# A nanobody on the helix, strand and loops of a DUF4170 protein

The surface this nanobody covers is built from one face of a helix, a neighbouring strand and the loops around them. It belongs to a DUF4170 domain-containing protein from Pseudomonadota, and it presents aromatic and aliphatic side chains, exposed backbone and an arginine. Every structure and every change in binding described here is a prediction, not a measurement.

Target sequence: MSKSTSSPESAPQLLHLVFGGELKTLNGHEFREPDSLDVVGIFPDYPSAYAAWKSAAQRSVDNAMMRYFVVPLHRMLDFSQPTTAAT

Starting nanobody: QVQLVESGGGSVQAGGSLRLSCAASGYTDNIDRLGWFRQAPGKEREGVAALRIEGGSPYYADSVKGRFTVSLDNAKNTVYLQMNSLKPEDTALYYCAAMVPDEYEGIIFPDKTYWGQGTQVTVSA

Structure prediction before any mutation:
Amino acid sequence: MSKSTSSPESAPQLLHLVFGGELKTLNGHEFREPDSLDVVGIFPDYPSAYAAWKSAAQRSVDNAMMRYFVVPLHRMLDFSQPTTAAT
Amino acid sequence: QVQLVESGGGSVQAGGSLRLSCAASGYTDNIDRLGWFRQAPGKEREGVAALRIEGGSPYYADSVKGRFTVSLDNAKNTVYLQMNSLKPEDTALYYCAAMVPDEYEGIIFPDKTYWGQGTQVTVSA
Repeated sequence: MSKSTSSPESAPQLLHLVFGGELKTLNGHEFREPDSLDVVGIFPDYPSAYAAWKSAAQRSVDNAMMRYFVVPLHRMLDFSQPTTAAT
Repeated sequence: QVQLVESGGGSVQAGGSLRLSCAASGYTDNIDRLGWFRQAPGKEREGVAALRIEGGSPYYADSVKGRFTVSLDNAKNTVYLQMNSLKPEDTALYYCAAMVPDEYEGIIFPDKTYWGQGTQVTVSA
């Protein structure tokens, strides 16, 4: 799978969410305390989100169960959902 | 990708010791964690021990703390599991695992896992 990114100087904002927390298992995706996630922030492009993600991952090196994610939030904002986003 | 080759498994009496080795090759630059999982017949695969490549404290399952030691060669290509005071309940197929952040079209999942073929550890009473 090739990873391909281009500079966003002439493109619209591509918001990315960075967040993480302590997982229940070493290689799972369920958080131990989903009410207490570390929301690092929302960033205007992938390069800035990646930098924040890497910094958060490095700051948490002493906890082997901490995991951080980047999610392209701008793709979720493409849905025409009135007042309810569920289902 | 990442290729993982385990060795060091075998049969041993309870109270004995074994040392597992796992050599990683291929595209190893992005490995975040190396570790060991095991699966006994009829059970789910479980994490046993793991290390961050960049340092920090190792992870150990409660069932192996004080008996097993995970370590990493300075070259970052080989992870070891020293297993002491072995018990029959340690009998399982042991897998080396490399955990790699997976970057895909603006998404990062922290735990794309590559697996070895496994090495059998059998502990007799």

Numbering is sequential along each chain and follows no antibody scheme. All mutations are in the nanobody, and each design is made from the running best and compared with it.

## CDR3 along the target's helix and strand

The first design combines R52Y in CDR2 with P101M and E103D in CDR3. Arg52 rests against the target's Val61 and Pro101 against its Trp53, while Glu103 hydrogen-bonds to its Tyr46 and touches its Tyr50. The design ranks lower than the start. It has no reliable binding pose, so the loss cannot be traced to any one mutation.

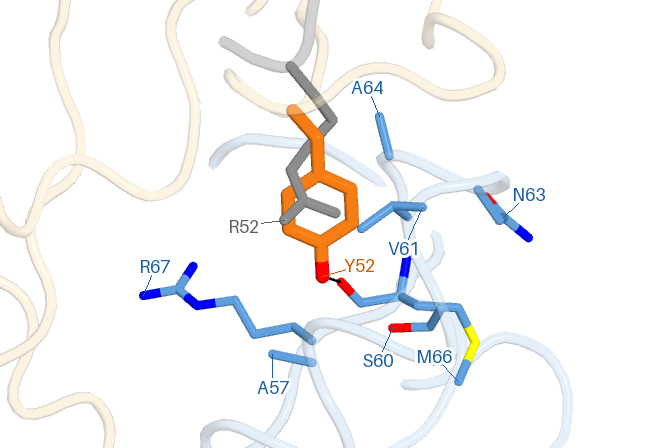
R52Y near the target's Val61, Met66 and Arg67, with the old side chain gray, the new one orange and target residues blue. Dashes in these pictures mark polar contacts in a single prediction; the text counts only contacts that most of the models share.

M99F, Y104S and I107L all fall in CDR3. Met99 grazes the target's Leu26 and Arg67, Tyr104 has no lasting partner, and Ile107 lies on the target's Pro72. Together the mutations are expected to hurt. The placement becomes uncertain, and the sparse original contacts do not explain why.

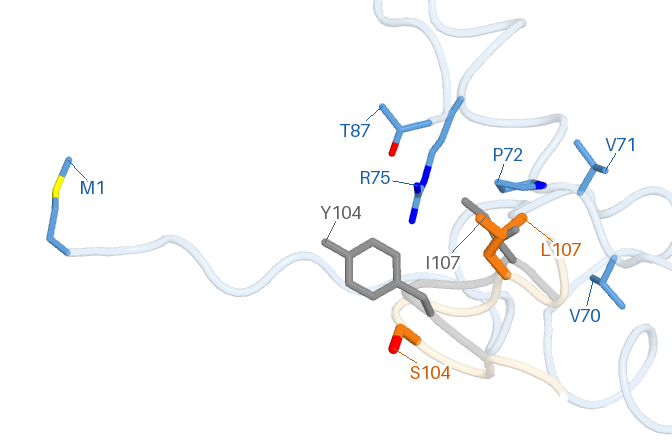
I107L and Y104S, with the target's Val71, Pro72 and Arg75.

G106M, I107Y and I108V alter consecutive CDR3 residues. Gly106 brushes the target's His16, Tyr46, Val70, Val71, Pro72 and Arg75, and Ile107 meets its Pro72. Ile108 nestles against the target's Tyr46, Tyr50, Trp53 and Val70, forming a backbone-to-backbone hydrogen bond with Val70. This design ranks far lower. No dependable pose emerges; crowding at 106 or the loss of a carbon at 108 could contribute.

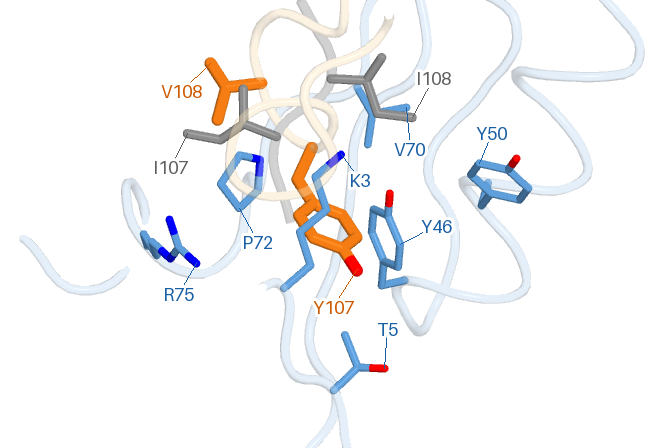
I108V and I107Y overlaid on the earlier pose, with the target's Tyr46, Tyr50, Val70 and Pro72.

## The rim at the target's Arg75

N30G in CDR1 and P58T in CDR2 replace residues with no persistent target contact. They come with E105Y in CDR3, where the backbone of Glu105 hydrogen-bonds to the target's Arg75. The combination is expected to enhance affinity and becomes the running best.

Tyr105 keeps the backbone bond, Gly30 stays clear of the target, and Thr58 just reaches the target's Ala64. Elsewhere in CDR2, Glu54 now leans on the target's Val61, while Ser57 bonds to that residue's backbone and touches the target's Asp62. A better-seated CDR2 may explain the gain, although no single mutation can be credited.

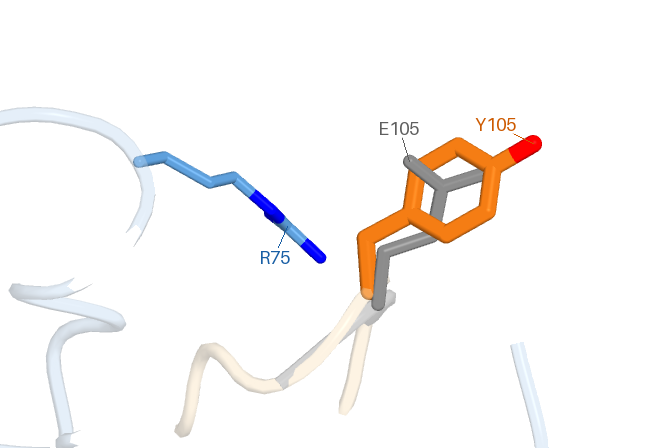
E105Y beside the target's Arg75.

Y105R then replaces that tyrosine, whose backbone bonds to the target's Arg75. Predicted affinity is essentially unchanged, and Tyr105 stays. The arginine loses the bond and only skims its target counterpart, suggesting that this rim contact contributes little.

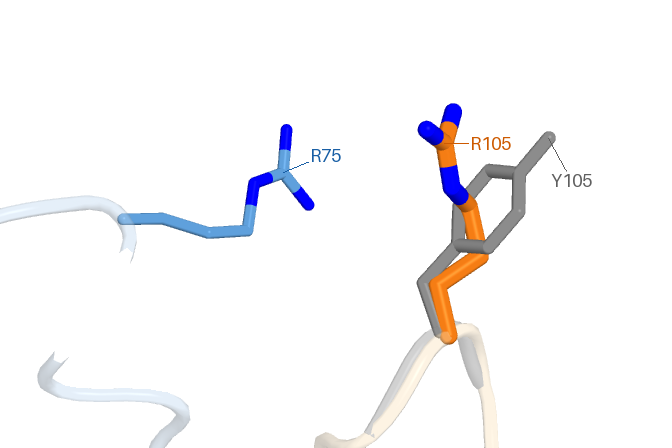
Y105R beside the target's Arg75.

## CDR2 and the target's loops

Y59I, Y105A and P110T span CDR2 and CDR3. Tyr59 covers the target's Leu26 and Met65, Tyr105 has its backbone bond to the target's Arg75, and Pro110 sits against the target's Arg67 and Phe69. The set is expected to hurt badly. The nanobody finds no clear position, perhaps because it gives up both a broad ring at 59 and a rigid proline at 110.

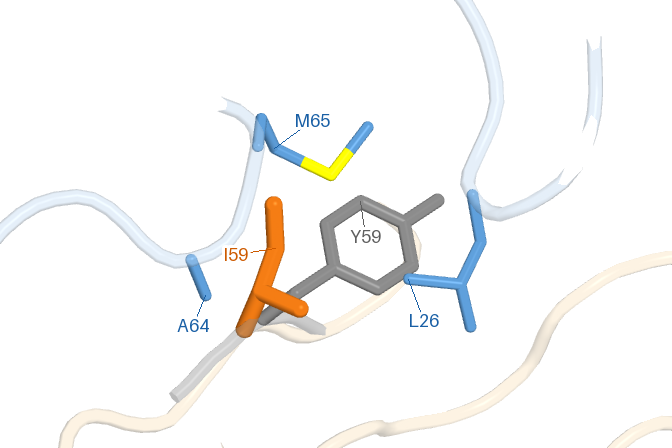
Y59I overlaid on the earlier pose, with the target's Leu26, Ala64 and Met65.

S57M changes a serine that hydrogen-bonds to the backbone of the target's Val61 and Ala64 and nestles beside its Asp62 and Asn63. This mutation alone is expected to reduce affinity sharply, and it leaves the pose unresolved. Methionine has no hydroxyl to offer the backbone and is probably too long for so close an approach.

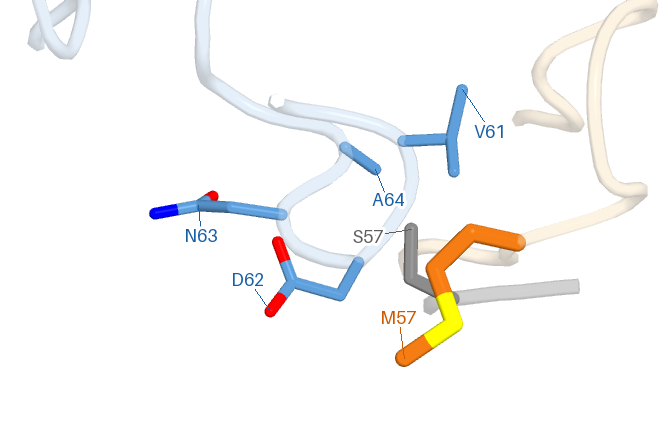
S57M at the target loop from Val61 to Ala64.

## Nanobody positions 106 and 107, and the CDR2 flank

I107F puts an aromatic ring in place of the isoleucine lying on the target's Pro72. The design ranks higher and takes over as the running best. Phe107 reaches the target's Val71 as well as Pro72. Flat rings stack well on proline, and the wider coverage apparently outweighs the packing lost between Glu103 and the target's Tyr50, and between Asp111 and the target's Arg67.

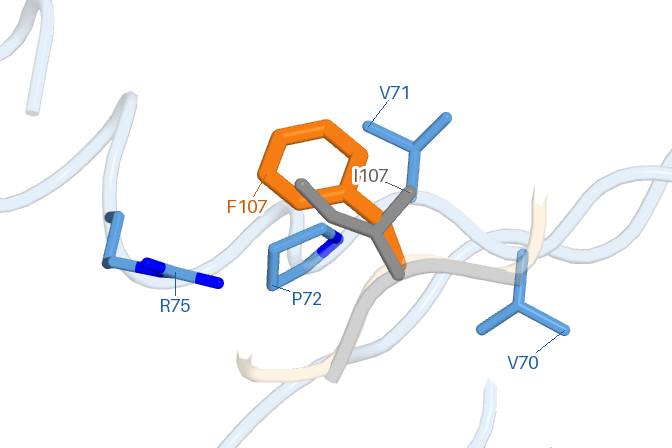
I107F with the target's Val70, Val71, Pro72 and Arg75.

A50L, S57F and G106F enlarge three small residues. Ala50 in CDR2 touches the target's Leu26, Ser57 bonds to the backbone of the target's Val61 and Ala64, and Gly106 lies lightly against the target near Pro72. The design ranks far lower, with no credible pose. Phenylalanine, like methionine, removes the hydroxyl at 57, though added bulk at any of these sites could interfere.

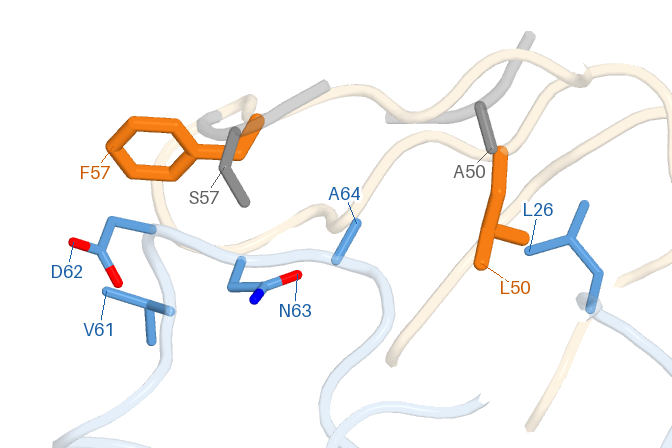
S57F and A50L, with the target's Leu26 and its loop from Val61 to Ala64.

Y59R, E103Y and Y105D rearrange charges and rings. The outgoing Tyr59 covers the target's Leu26 and Met65, Glu103 bonds to its Tyr46, and the Tyr105 backbone bonds to its Arg75. A large drop in affinity is expected. The complex cannot be modelled with confidence; one plausible cause is that a charged arginine at 59 suits its nonpolar neighbours poorly.

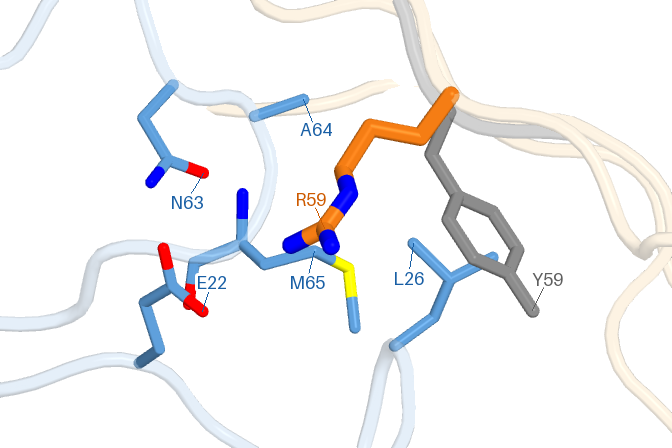
Y59R overlaid on the earlier pose, with the target's Glu22, Leu26 and Met65.

G106S adds a small side chain to the glycine that skims the target's His16, Tyr46, Val70 to Pro72, and Arg75. It is expected to hurt severely, and the pose is no longer well defined. Glycine probably either fits where no side chain can or allows a backbone turn that other residues resist. Light contacts can thus belong to an important residue.

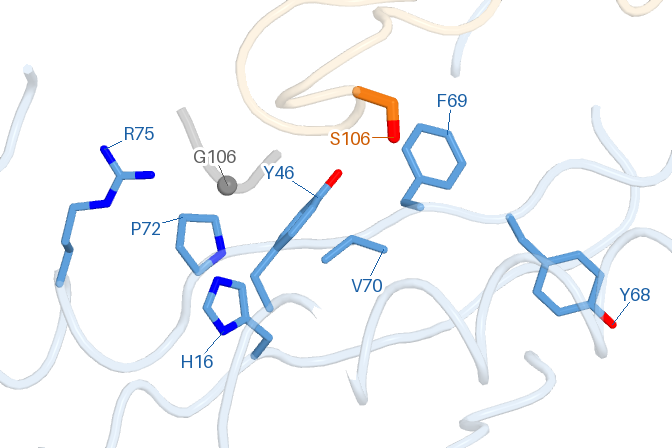
G106S overlaid on the earlier pose, with the target's His16, Tyr46, Val70 and Pro72.

Y59L exchanges the ring over the target's Leu26 and Met65 for a branched aliphatic group. The design ranks far below the running best and lacks a trustworthy pose. Hydrophobic character alone seems insufficient here: tyrosine's reach, flat face or hydroxyl may be needed.

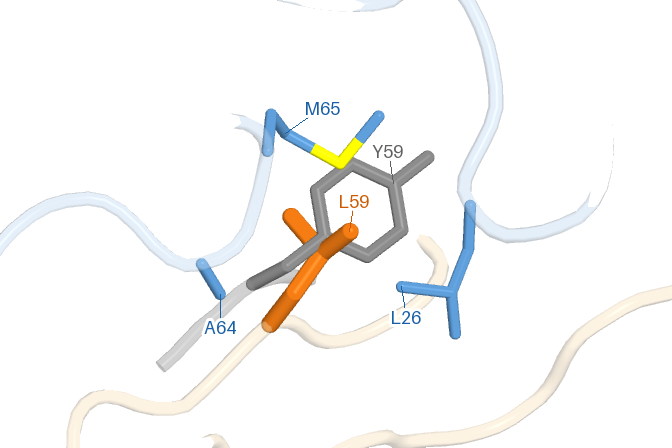
Y59L with the target's Leu26, Ala64 and Met65.

G106A, F107Y and F109L lie along the target's strand. Gly106 and Phe107 meet its Val71 and Pro72, the glycine only lightly, and Phe109 grazes its Phe69. The three together are expected to reduce affinity greatly. No stable placement is found. Given the serine result, losing Gly106 could be enough, so little can be inferred about the other two mutations.

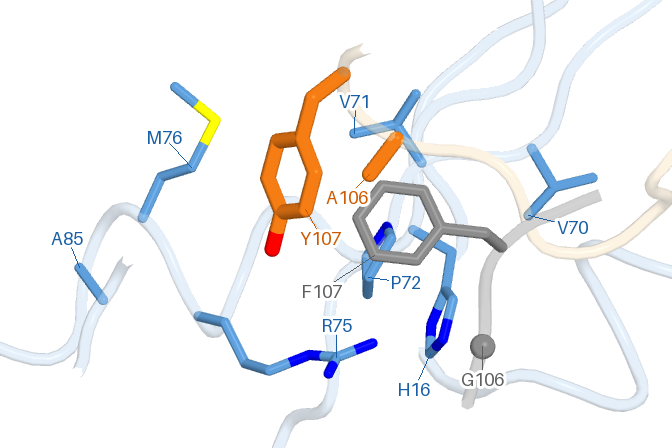
F107Y and G106A overlaid on the earlier pose, with the target's His16, Val71 and Pro72.

## CDR1 and the surfaces around the target's Arg67

R33T in CDR1 accompanies G55N and Y59N in CDR2. Arg33 hydrogen-bonds to the backbone of the target's Ala64 and Met66 and lies against its Arg67 despite their like charges. Gly55 brushes the target's Val61, and Tyr59 covers its Leu26 and Met65. This design ranks far lower, its pose in doubt. Threonine is probably too short to reproduce the arginine's bonds, but the loss of Tyr59 might suffice.

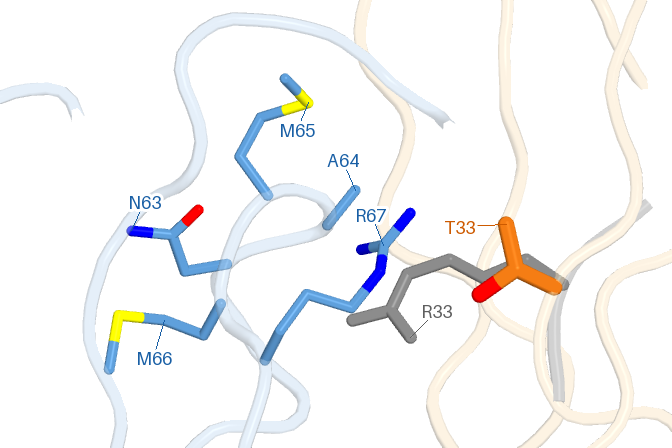
R33T overlaid on the earlier pose, with the target's Ala64, Met66 and Arg67.

Y59H, Y104S and G106P replace the tyrosine on the target's Leu26 and Met65, a tyrosine with no regular partner, and the glycine near the target's Pro72. They are expected to hurt considerably, and no convincing complex results. Proline restricts the backbone where glycine frees it, while histidine offers a smaller, more polar ring; either could be responsible.

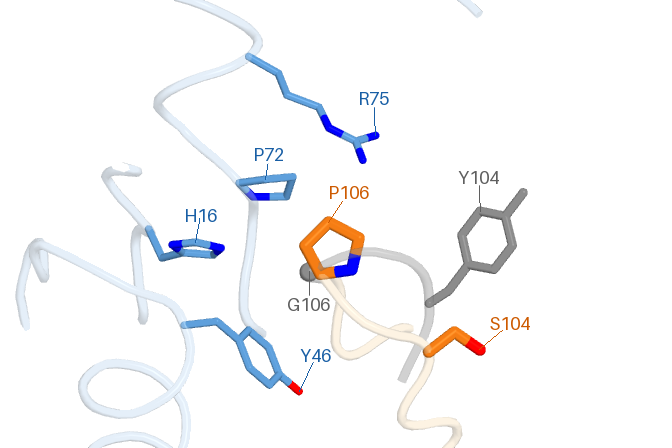
G106P and Y104S, with the target's His16, Tyr46, Pro72 and Arg75.

R33T returns alongside A50V and T58D. Arg33 supplies its bonds to the target's backbone at Ala64 and Met66, Ala50 touches the target's Leu26, and Thr58 grazes the target's Ala64. Again the design ranks far lower, without a settled pose. Since Tyr59 is intact, this adds to the case for Arg33, although it does not isolate that residue.

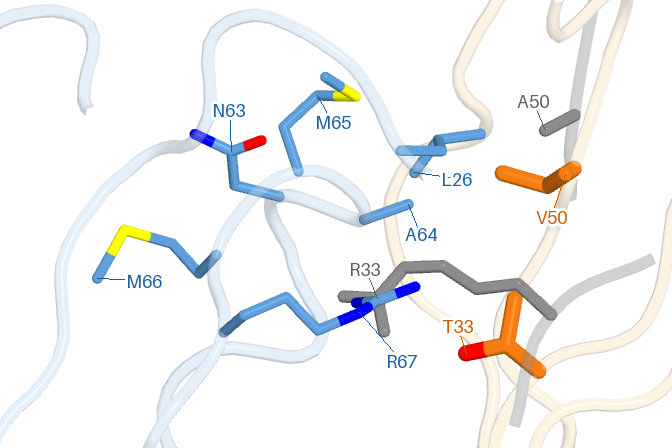
R33T and A50V, with the target's Leu26, Ala64, Met66 and Arg67.

F107Y, now on its own, adds a hydroxyl to the ring on the target's Val71 and Pro72. It is expected to help and is carried into the running best. Tyr107 keeps both partners, while the nanobody's Arg52 trades a backbone hydrogen bond at the target's Ala57 for one at Met66. The local contacts do not explain the gain. The result does suggest that the two earlier designs containing Tyr107 suffer from their other mutations.

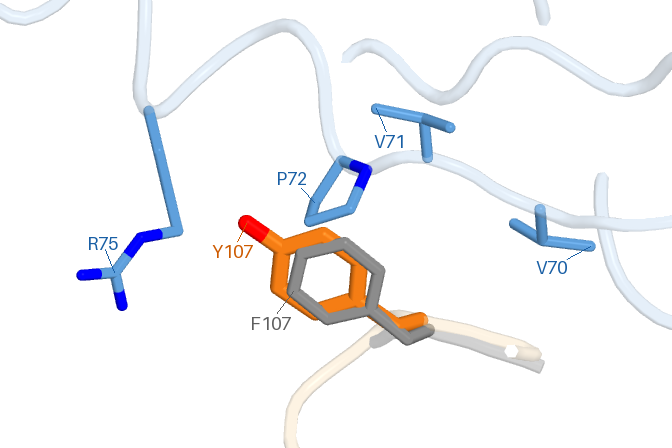
F107Y with the target's Val70, Val71, Pro72 and Arg75.

D32Q neutralizes a CDR1 aspartate that lies against the target's Arg67 and forms a salt bridge with it. Affinity is expected to fall steeply, and the binding mode becomes unclear. Glutamine can hydrogen-bond but cannot balance charge, which probably matters with the nanobody's own Arg33 so close to the target's arginine.

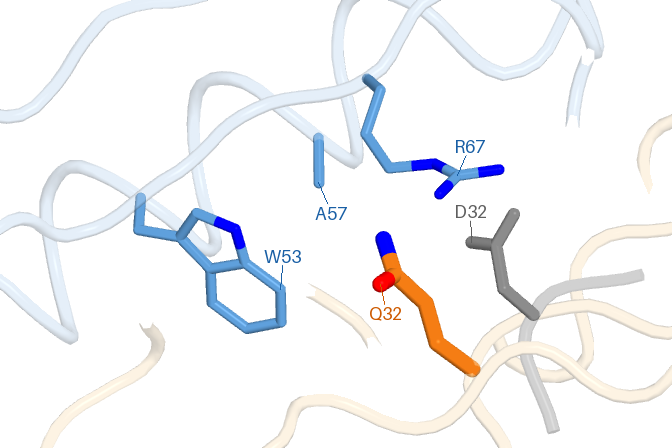
D32Q with the target's Trp53, Ala57 and Arg67.

## Packing at the target's Leu26, Val61 and Phe69

E54L, M99L and F109G change residues that respectively lean on the target's Val61, rest on its Leu26 and graze its Phe69. The design ranks higher, and all three mutations are kept.

Leu54 stays on the target's Val61, Leu99 reaches its Asn27 as well as Leu26, and Gly109 remains just in touch with its Phe69. Tyr105 gains packing on the target's Tyr46. Meanwhile Arg52 leaves the target's Val61, Pro101 leaves its Trp53, and Glu103 loses the bond to its Tyr46. Leucine plausibly suits the nonpolar valine better than glutamate does, but the contributions cannot be separated.

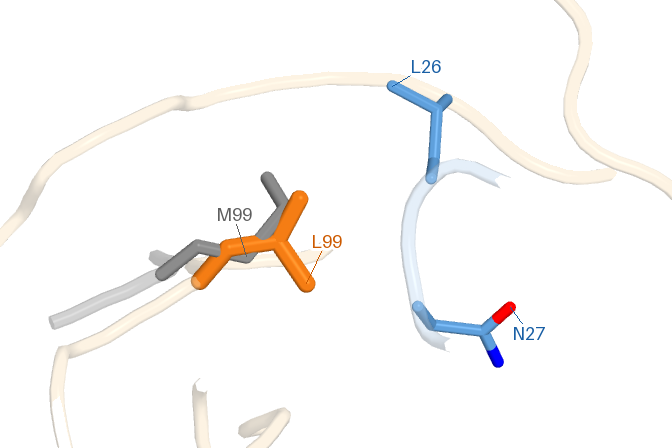
M99L with the target's Leu26 and Asn27.

## The assembled interface

This last design is the best overall. It carries N30G, E54L, P58T, M99L, E105Y, I107Y and F109G, ranks far higher than the start, and has a confidently predicted interface.

Final nanobody: QVQLVESGGGSVQAGGSLRLSCAASGYTDGIDRLGWFRQAPGKEREGVAALRILGGSTYYADSVKGRFTVSLDNAKNTVYLQMNSLKPEDTALYYCAALVPDEYYGYIGPDKTYWGQGTQVTVSA

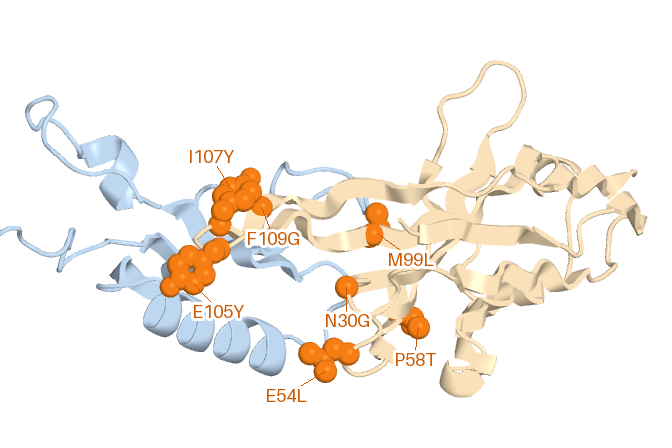
The final complex, with the target pale blue, the nanobody pale orange and side chains that differ from the start as orange spheres.

## What the target asks of a binder

The predictions favor nonpolar packing on two patches. Ile108 lies on the target's Tyr50, Trp53 and Val70 and pairs with the Val70 backbone, with Tyr105 on the target's Tyr46 and Pro110 on its His29 and Phe69. Framework Phe37 joins Ala50, Tyr59 and Leu99 around the target's Leu26. An aromatic residue at 107, preferably tyrosine, is also favored, although it is not among the final model's main contacts.

Between the patches, the models favor Asp32 and Asp111 as salt-bridge partners for the target's Arg67. Arg33, Arg52 and Ser57 supply hydrogen bonds to exposed target backbone, chiefly from Ser60 to Met66, and Leu54 covers the target's Val61.

The clearest changes to avoid, each supported by a single mutation, are removing the charge at 32, replacing the small hydroxyl side chain at 57 with a bulky one, giving up the tyrosine at 59 and adding a side chain at 106. Positions 105 and 109 appear to leave more room for variation.